# Editing a helical minibinder against a DUF4440 domain-containing protein

The binder covers a patch of this DUF4440 domain-containing protein where loops and strands present tryptophan, tyrosine, methionine and threonine side chains, with an acidic stretch of helix at one edge. It is an 88-residue minibinder, and its second helix lies across that patch.

Target sequence: MNSQDAEIVDEITRNYREQCDAVVGADVDALRGLLAENFTLTHMTGYLQPNAEWLDDIASGQMTYHSIRNVDISTDVRGDDVTLTARSHTHATIWGATGTWPLQLHITYAHTPTGWVAARIVASTW

Starting binder sequence: SDLELLERLEEALERLRRKIERVLREAGEERKERRKAYFENRLEFIQFEVAVVRRRRKKAGRLTPEIREDVEEILELIKEMLEIVENA

Modelled complex:
């Protein structure tokens, strides 16, 4: 892996860990800065949630992230195809459903003039 | 009706919850721990699917055909899980 790829890996890994901190802290301003404007989150049920809806649900408490324990974080940098896959145990209350889920997030990153931001998250179980 | 289908979903979920509680109460200590983790994880997942259906119905203002199909799939999943719990 060359030094340019290593810098990208460090940046997207930092972005992911900041996302975790932001959702647990309900810091929607911080979270907004980590996401692309057209960002979407697809939940493990297949429900697609746009940027604004996800941030609003966190702000209102309809989605509350209690804790995230990361078990594995891996990255794949292939040209313009920059992704991160995280496996965690996520304890959350989502629309009234409380659980601790073995959650896998596949995050696609997009490059902007200010750096790399998350453009899409697809969630599944592991 | 839409209300009746949603009531069936809630009743099915509650029936599953009660059945799991009963089976875990009757199990031996070691068997109880393995079953508890499995059944609770499955129940939590089903509860989340129900929450998504409620969310989608609330945003759509009605039970669309797509949402109705999802409700029927969840009901079938609950039925299958009730059988698994019964035979555990």
């Amino acid at each position: 892996m060359n030094s340019q790829d290593a810098e990208i890996v460090d940046e997207i890994t930092r972005n992911y860990r900041e996302q975790c901190d932001a959702v647990v802290g309900a810091d929607v301003d911080a979270l907004r800065g980590l996401l692309a404007e057209n960002f979407t989150l697809t939940h493990m049920t297949g429900y697609l949630q746009p940027n604004a809806e996800w941030l609003d649900d966190i702000a209102s408490g309809q989605m509350t992230y209690h804790s995230i324990r990361n078990v594995d974080i891996s990255t794949d940098v292939r040209g313009d195809d920059v992704t991160l896959t995280a496996r965690s145990h996520t304890h959350a209350t989502i629309w009234g459903a409380t659980g601790t889920w073995p959650l896998q997030l596949h995050i696609t990153y997009a490059h902007t003039p200010t750096g790399w931001v998350a453009a899409r998250i697809v969630a599944s179980t592991w | 009706s839409d209300l009746e289908l949603l009531e069936r979903l809630e009743e099915a979920l509650e029936r599953l919850r009660r059945k799991i509680e009963r089976v875990l109460r009757e199990a031996g200590e070691e068997r109880k721990e393995r079953r508890k983790a499995y059944f609770e994880n499955r129940l939590e997942f089903i509860q989340f699917e129900v929450a998504v259906v409620r969310r989608r119905r609330k945003k759509a203002g009605r039970l669309t055909p797509e949402i109705r199909e999802d409700v029927e799939e969840i009901l079938e999943l609950i039925k299958e899980m009730l059988e698994i719990v019964e035979n555990a």

The structures are computed rather than measured, and every effect reported reflects a model's assessment of the predicted interface. Each design is made from, and compared with, the best so far, called the incumbent. All edits are to the binder and fall in its second helix.

## Design 1: E30D

The predicted outcome of E30D for engagement of the target is essentially no change. Neither the binder's Glu30 nor the shorter Asp30 makes steady contact with the target, which probably explains the indifference. The starting design remains the incumbent.

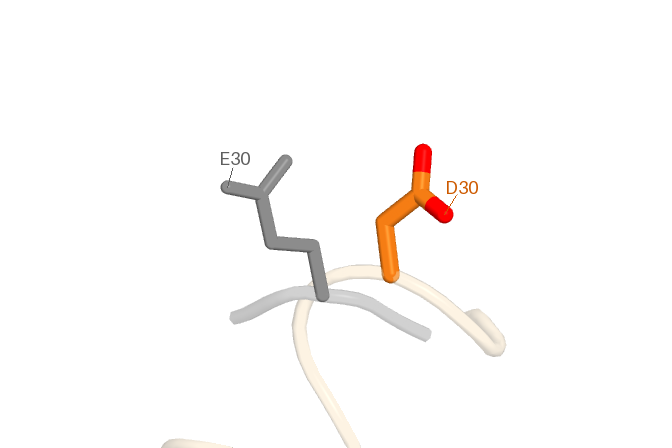
E30D, with no target residue near enough to draw; close-ups show old side chains in gray, new ones in orange and target residues in blue. Dashes in these pictures mark polar contacts in a single prediction; the description keeps to bonds found in a majority of the models.

## Design 2: E49Q and R56E

Per the model, binding after E49Q and R56E moves downward. In the incumbent, the binder's Glu49 rests on target Thr45, and its Arg56 on target Tyr47. The variant cannot be placed with confidence, so its contacts are unknown. Reversing the charge at 56 could be unfavorable near the target's acidic Glu53, but the effects of the two edits cannot be separated. Neither is kept.

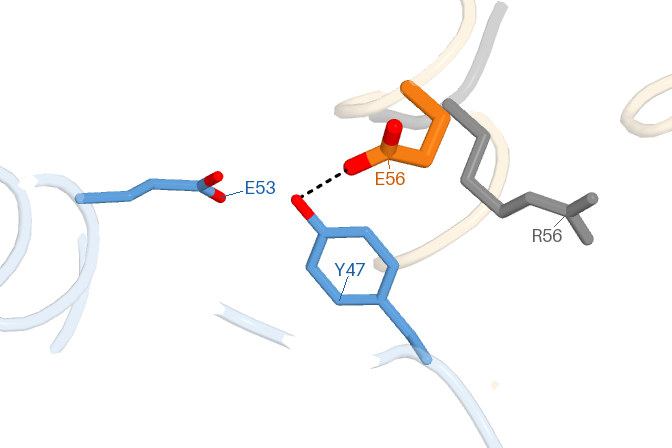
R56E with target residues Tyr47 and Glu53.

## Design 3: A51Y

The expected effect of A51Y on affinity is detrimental. The binder's Ala51 sits against target Trp95, and with tyrosine there the model finds no reliable binding arrangement. A plausible reading is that the tryptophan leaves room for a methyl group but little more. Alanine stays.

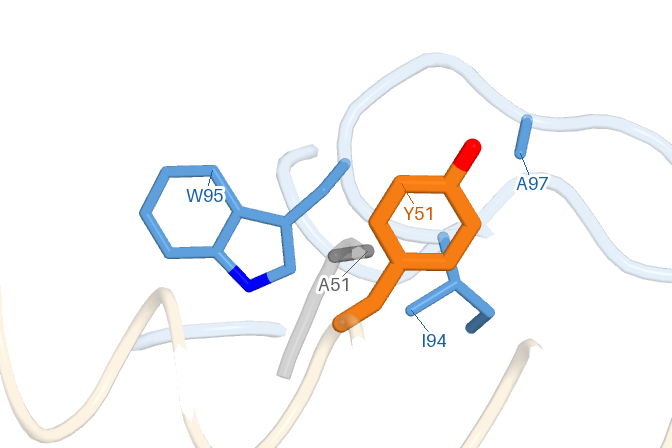
A51Y beside target Ile94, Trp95 and Ala97.

## Design 4: E49T and R56L

Together, E49T and R56L bring a predicted loss in engagement. They replace the binder side chains lying on target Thr45 and Tyr47, and the resulting complex is too uncertain to interpret. Leucine offers a nonpolar surface, but lacks arginine's reach and charge, which may matter here. As in design 2, either edit could be responsible, and both are dropped.

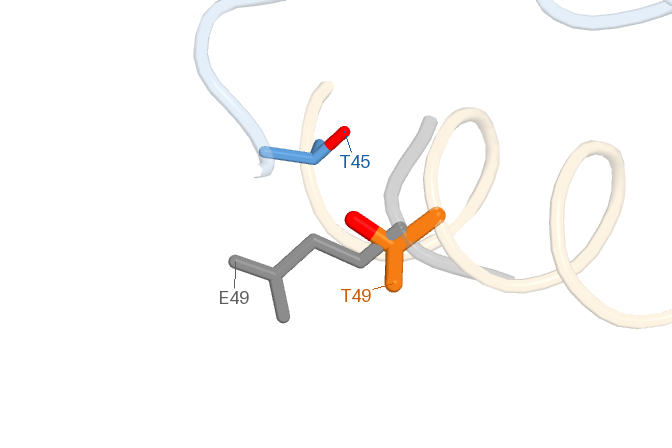
E49T near target Thr45, with the variant laid onto the earlier design's pose.

## Design 5: Q47L and A51Q

Modelled binding falls after Q47L and A51Q. The binder's Gln47 only grazes target Ala97 and Thr98 in the incumbent, while its Ala51 meets target Trp95. The variant has no dependable docking position. Crowding at 51 would fit both this result and design 3, although Q47L may contribute. The incumbent stands.

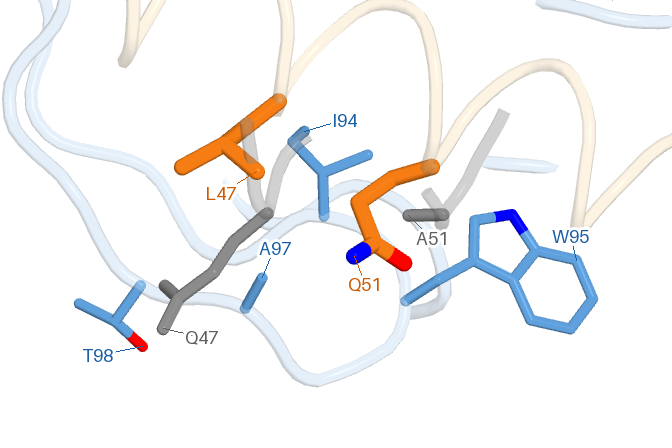
A51Q and Q47L with target Ile94, Trp95, Ala97 and Thr98.

## Design 6: F48M

F48M is expected to harm affinity. The binder's Phe48 occupies the middle of the interface, against target His43, Met44, Thr45, Ile94, Trp95 and Trp101. With methionine, the model no longer settles on a convincing complex. Methionine is also hydrophobic, but its flexible, unbranched chain may fill this site less firmly. The edit is discarded.

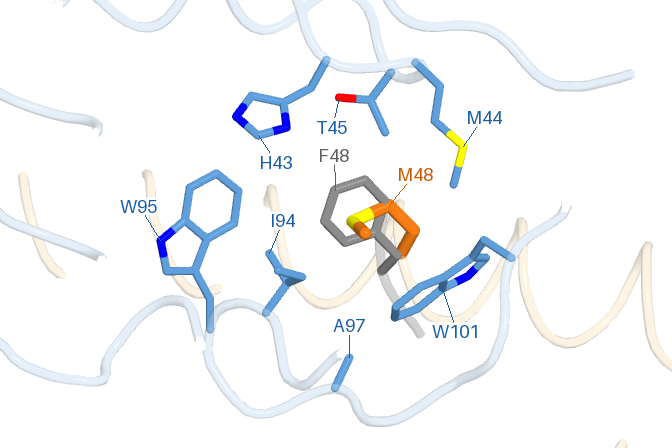
F48M among target His43, Met44, Thr45, Ile94, Trp95, Ala97 and Trp101.

## Design 7: E44N

The predicted outcome of E44N is an improvement in engagement. The binder's Glu44 lies against target Gly99 and hydrogen-bonds to the backbone of target Thr100. Asn44 keeps a bond to that backbone and packs against target Trp101 instead of Gly99. A shorter, neutral amide may suit this strand because it can pair with the backbone without bringing a charge against the aromatic ring. This design becomes the incumbent.

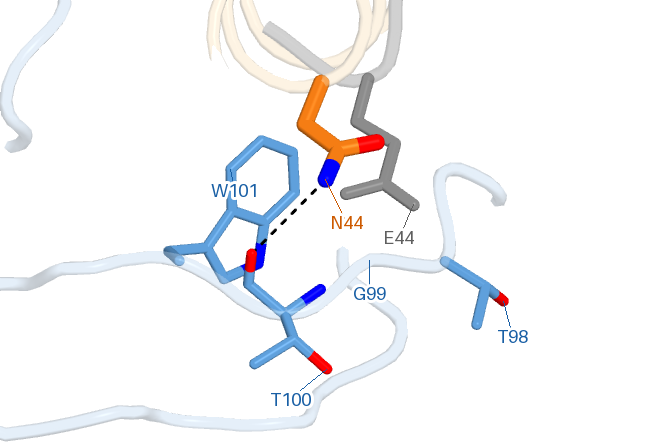
E44N alongside target Thr98, Gly99, Thr100 and Trp101.

## Design 8: V52T

Per the model, binding after V52T moves sharply upward. The binder's Val52 nestles among target Thr45, Tyr47 and Trp95. Threonine has nearly the same shape and retains that packing, while its hydroxyl allows a hydrogen bond to target Thr45. Elsewhere, the binder's Gln47 gains a hydrogen bond to the backbone of target Thr98. The large gain probably comes from satisfying a polar partner without giving up the fit. The new incumbent carries E44N and V52T.

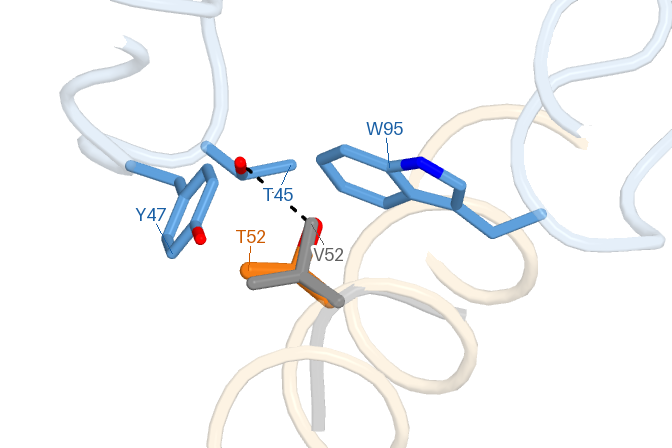
V52T with target Thr45, Tyr47 and Trp95.

## Design 9: N41Y

No appreciable effect on affinity is expected from N41Y. The binder's Asn41 touches target Pro102, and so does Tyr41. Aromatic rings often stack well on proline, but this one finds no additional partner and apparently adds little. The edit is not carried forward.

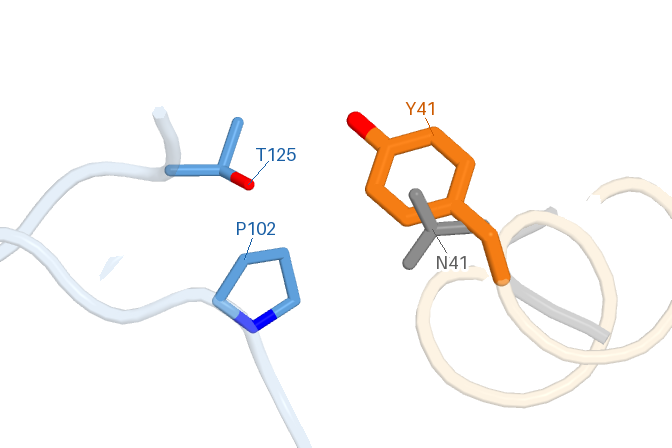
N41Y near target Pro102 and Thr125.

## Design 10: Q47Y and F48L

Q47Y and F48L together leave predicted engagement about the same. The binder's new Tyr47 gives up the hydrogen bond to the target's Thr98 backbone and only brushes target Ala97. Its Leu48 keeps target Met44, Thr45, Ile94 and Trp101, but does not reach His43 or Trp95.

An aromatic ring at 48 therefore seems dispensable in this background. Branched leucine may hold the site better than methionine, though methionine was tried before E44N and V52T were present. The incumbent is unchanged.

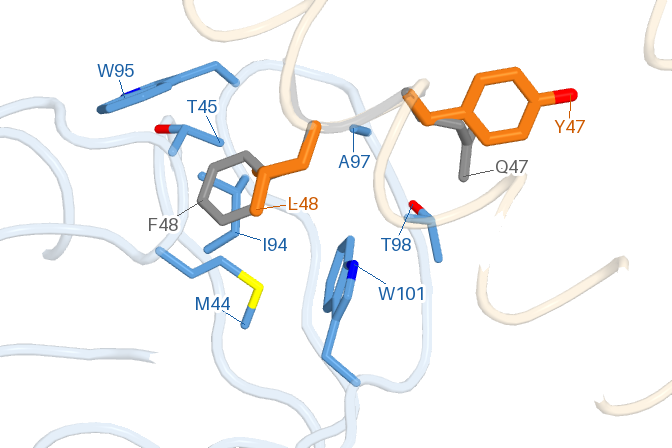
F48L and Q47Y with target Met44, Thr45, Ile94, Trp95, Ala97, Thr98 and Trp101.

## Design 11: E49D

Modelled binding after E49D moves neither up nor down to any clear degree. The binder's Glu49 packs against target Thr45, which the shorter Asp49 scarcely reaches. Binder Phe45 picks up contact with target Thr125, while binder Lys59 loses its salt bridge to target Glu53. These changes may be minor or may offset one another. Glutamate is retained.

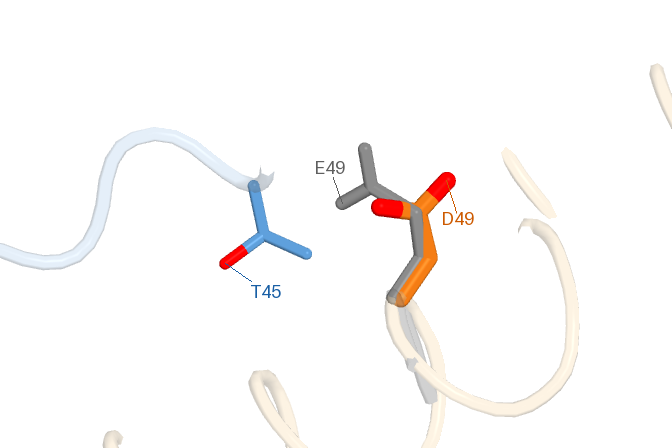
E49D next to target Thr45.

## Design 12: E49R

The expected effect of E49R on affinity is negligible. The binder's Arg49 makes only glancing contact with target Thr45, and its Asn44 loses the hydrogen bond to the target's Thr100 backbone. The incumbent stays.

Since position 49 accepts either charge, the losses in designs 2 and 4 may owe more to removing the binder's Arg56. That remains an inference, because those designs have different substitutions at 49 and an earlier background.

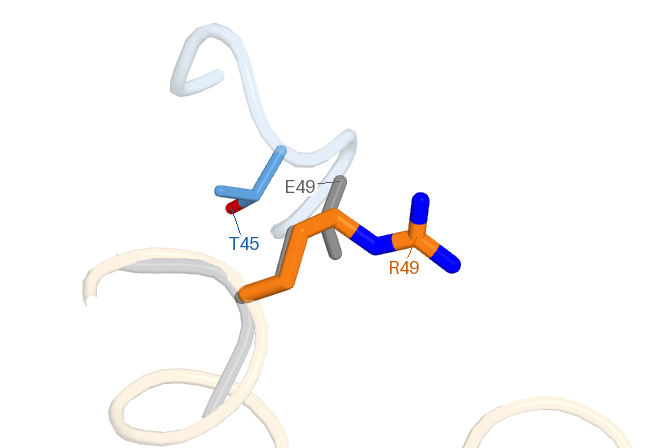
E49R next to target Thr45.

## Design 13: F48L and R55Y

The predicted outcome of F48L with R55Y is better engagement. The binder's Leu48 makes the same contacts as in design 10. Its former Arg55 lies on target Tyr47 and Trp95, forms salt bridges with target Glu53 and Asp57, and hydrogen-bonds to target Gln62. Tyr55 keeps the aromatic neighbors and gives up Gln62, while both packing against and hydrogen-bonding to the acidic pair.

A rigid ring tipped with a hydroxyl plausibly suits this boundary between aromatic and acidic surfaces. Neither edit is tested alone, however, so the gain belongs to the pair. Both join E44N and V52T in the incumbent.

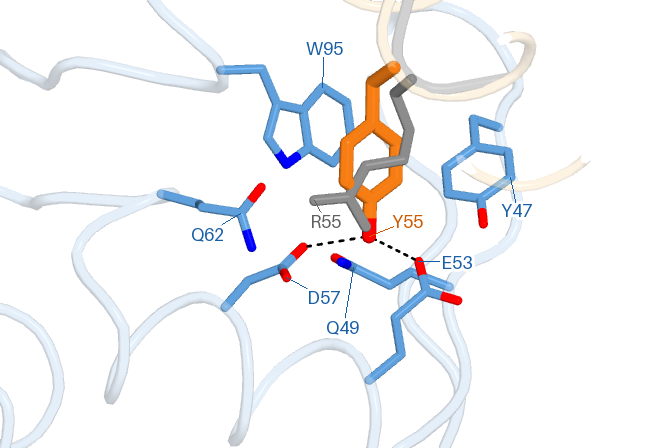
R55Y with target Tyr47, Gln49, Glu53, Asp57, Gln62 and Trp95.

## Design 14: Y55A

Per the model, Y55A weakens binding. The binder's Ala55 retains target Trp95 but loses Tyr47, Glu53 and Asp57. Further along the helix, binder Thr52 loses its hydrogen bond to target Thr45, and binder Gln47 loses its hold on target Ala97 and Thr98. A new salt bridge from binder Lys59 to target Asp57 does not make up the difference. A large side chain at 55 seems to help seat the whole helix, and tyrosine stays.

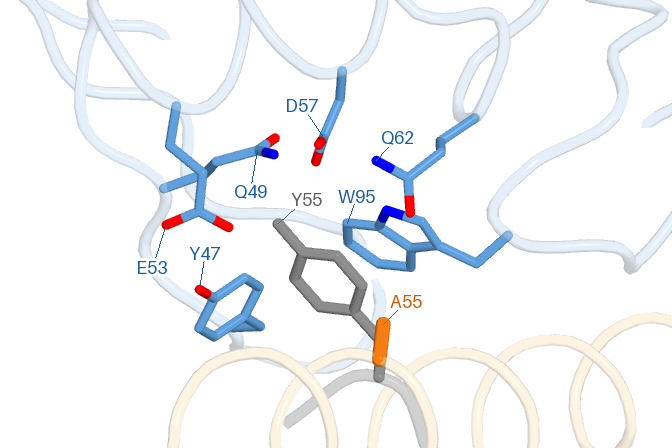
Y55A with target Tyr47, Gln49, Glu53, Asp57, Gln62 and Trp95.

## Design 15: Q47T

Little effect on affinity is expected from Q47T. The binder's Thr47 still meets target Ala97 but lacks glutamine's hydrogen bond to the target's Thr98 backbone, while binder Asn41 gains contact with target Pro102. Together with design 10, this suggests that the bond is optional. The incumbent keeps Gln47.

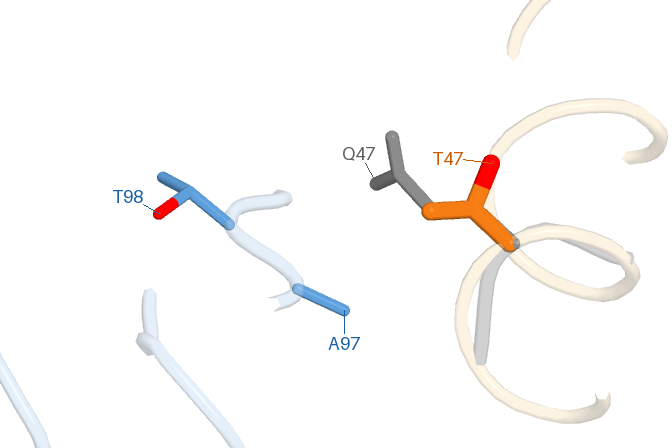
Q47T beside target Ala97 and Thr98.

## Design 16: E49D

E49D, now in the background containing Leu48 and Tyr55, produces no real change in predicted engagement. The binder's Asp49 again draws back from target Thr45, and its Leu48 loses contact with target Met44. As in designs 11 and 12, close packing at 49 appears to matter little. The edit is not adopted.

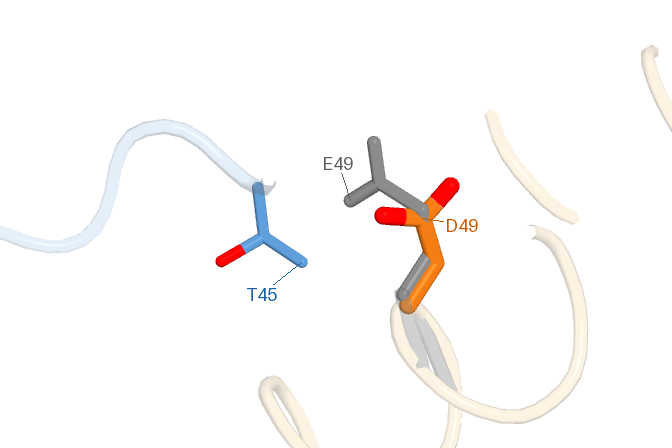
E49D with target Thr45.

## The best design

Design 13 is the best overall, carrying E44N, F48L, V52T and R55Y. It is predicted to bind far better than the starting design, and its interface is modelled with confidence.

Final binder sequence: SDLELLERLEEALERLRRKIERVLREAGEERKERRKAYFENRLNFIQLEVATVRYRRKKAGRLTPEIREDVEEILELIKEMLEIVENA

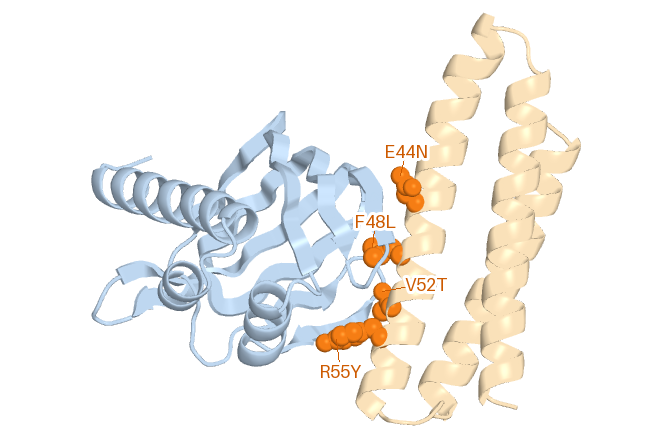
The whole final complex, with the target in pale blue, the binder in pale orange and side chains that differ from the start as orange spheres.

## What this target wants from a binder

The predictions favor a helix whose interface is carried by binder positions 44, 48, 52 and 55. At 44, they favor a short, neutral amide against the target's strand around Trp101. At 48, phenylalanine or leucine can fill the hydrophobic site formed by target Met44, Thr45, Ile94 and Trp101. Threonine at 52 gives the largest predicted gain, packing against target Tyr47 and Trp95 while hydrogen-bonding to Thr45. Position 55 appears to need a large side chain that spans the target's aromatic residues and its acidic Glu53 and Asp57, with tyrosine, alongside binder Leu48, the best combination tried.

The predictions also favor keeping binder Ala51 small against target Trp95 and, less certainly, keeping binder Arg56 on target Tyr47. Binder positions 30, 41, 47 and 49 look more tolerant, though no edit there gives a clear gain. The changes to avoid are bulk at 51, methionine at 48, truncation at 55, and replacing 49 and 56 together.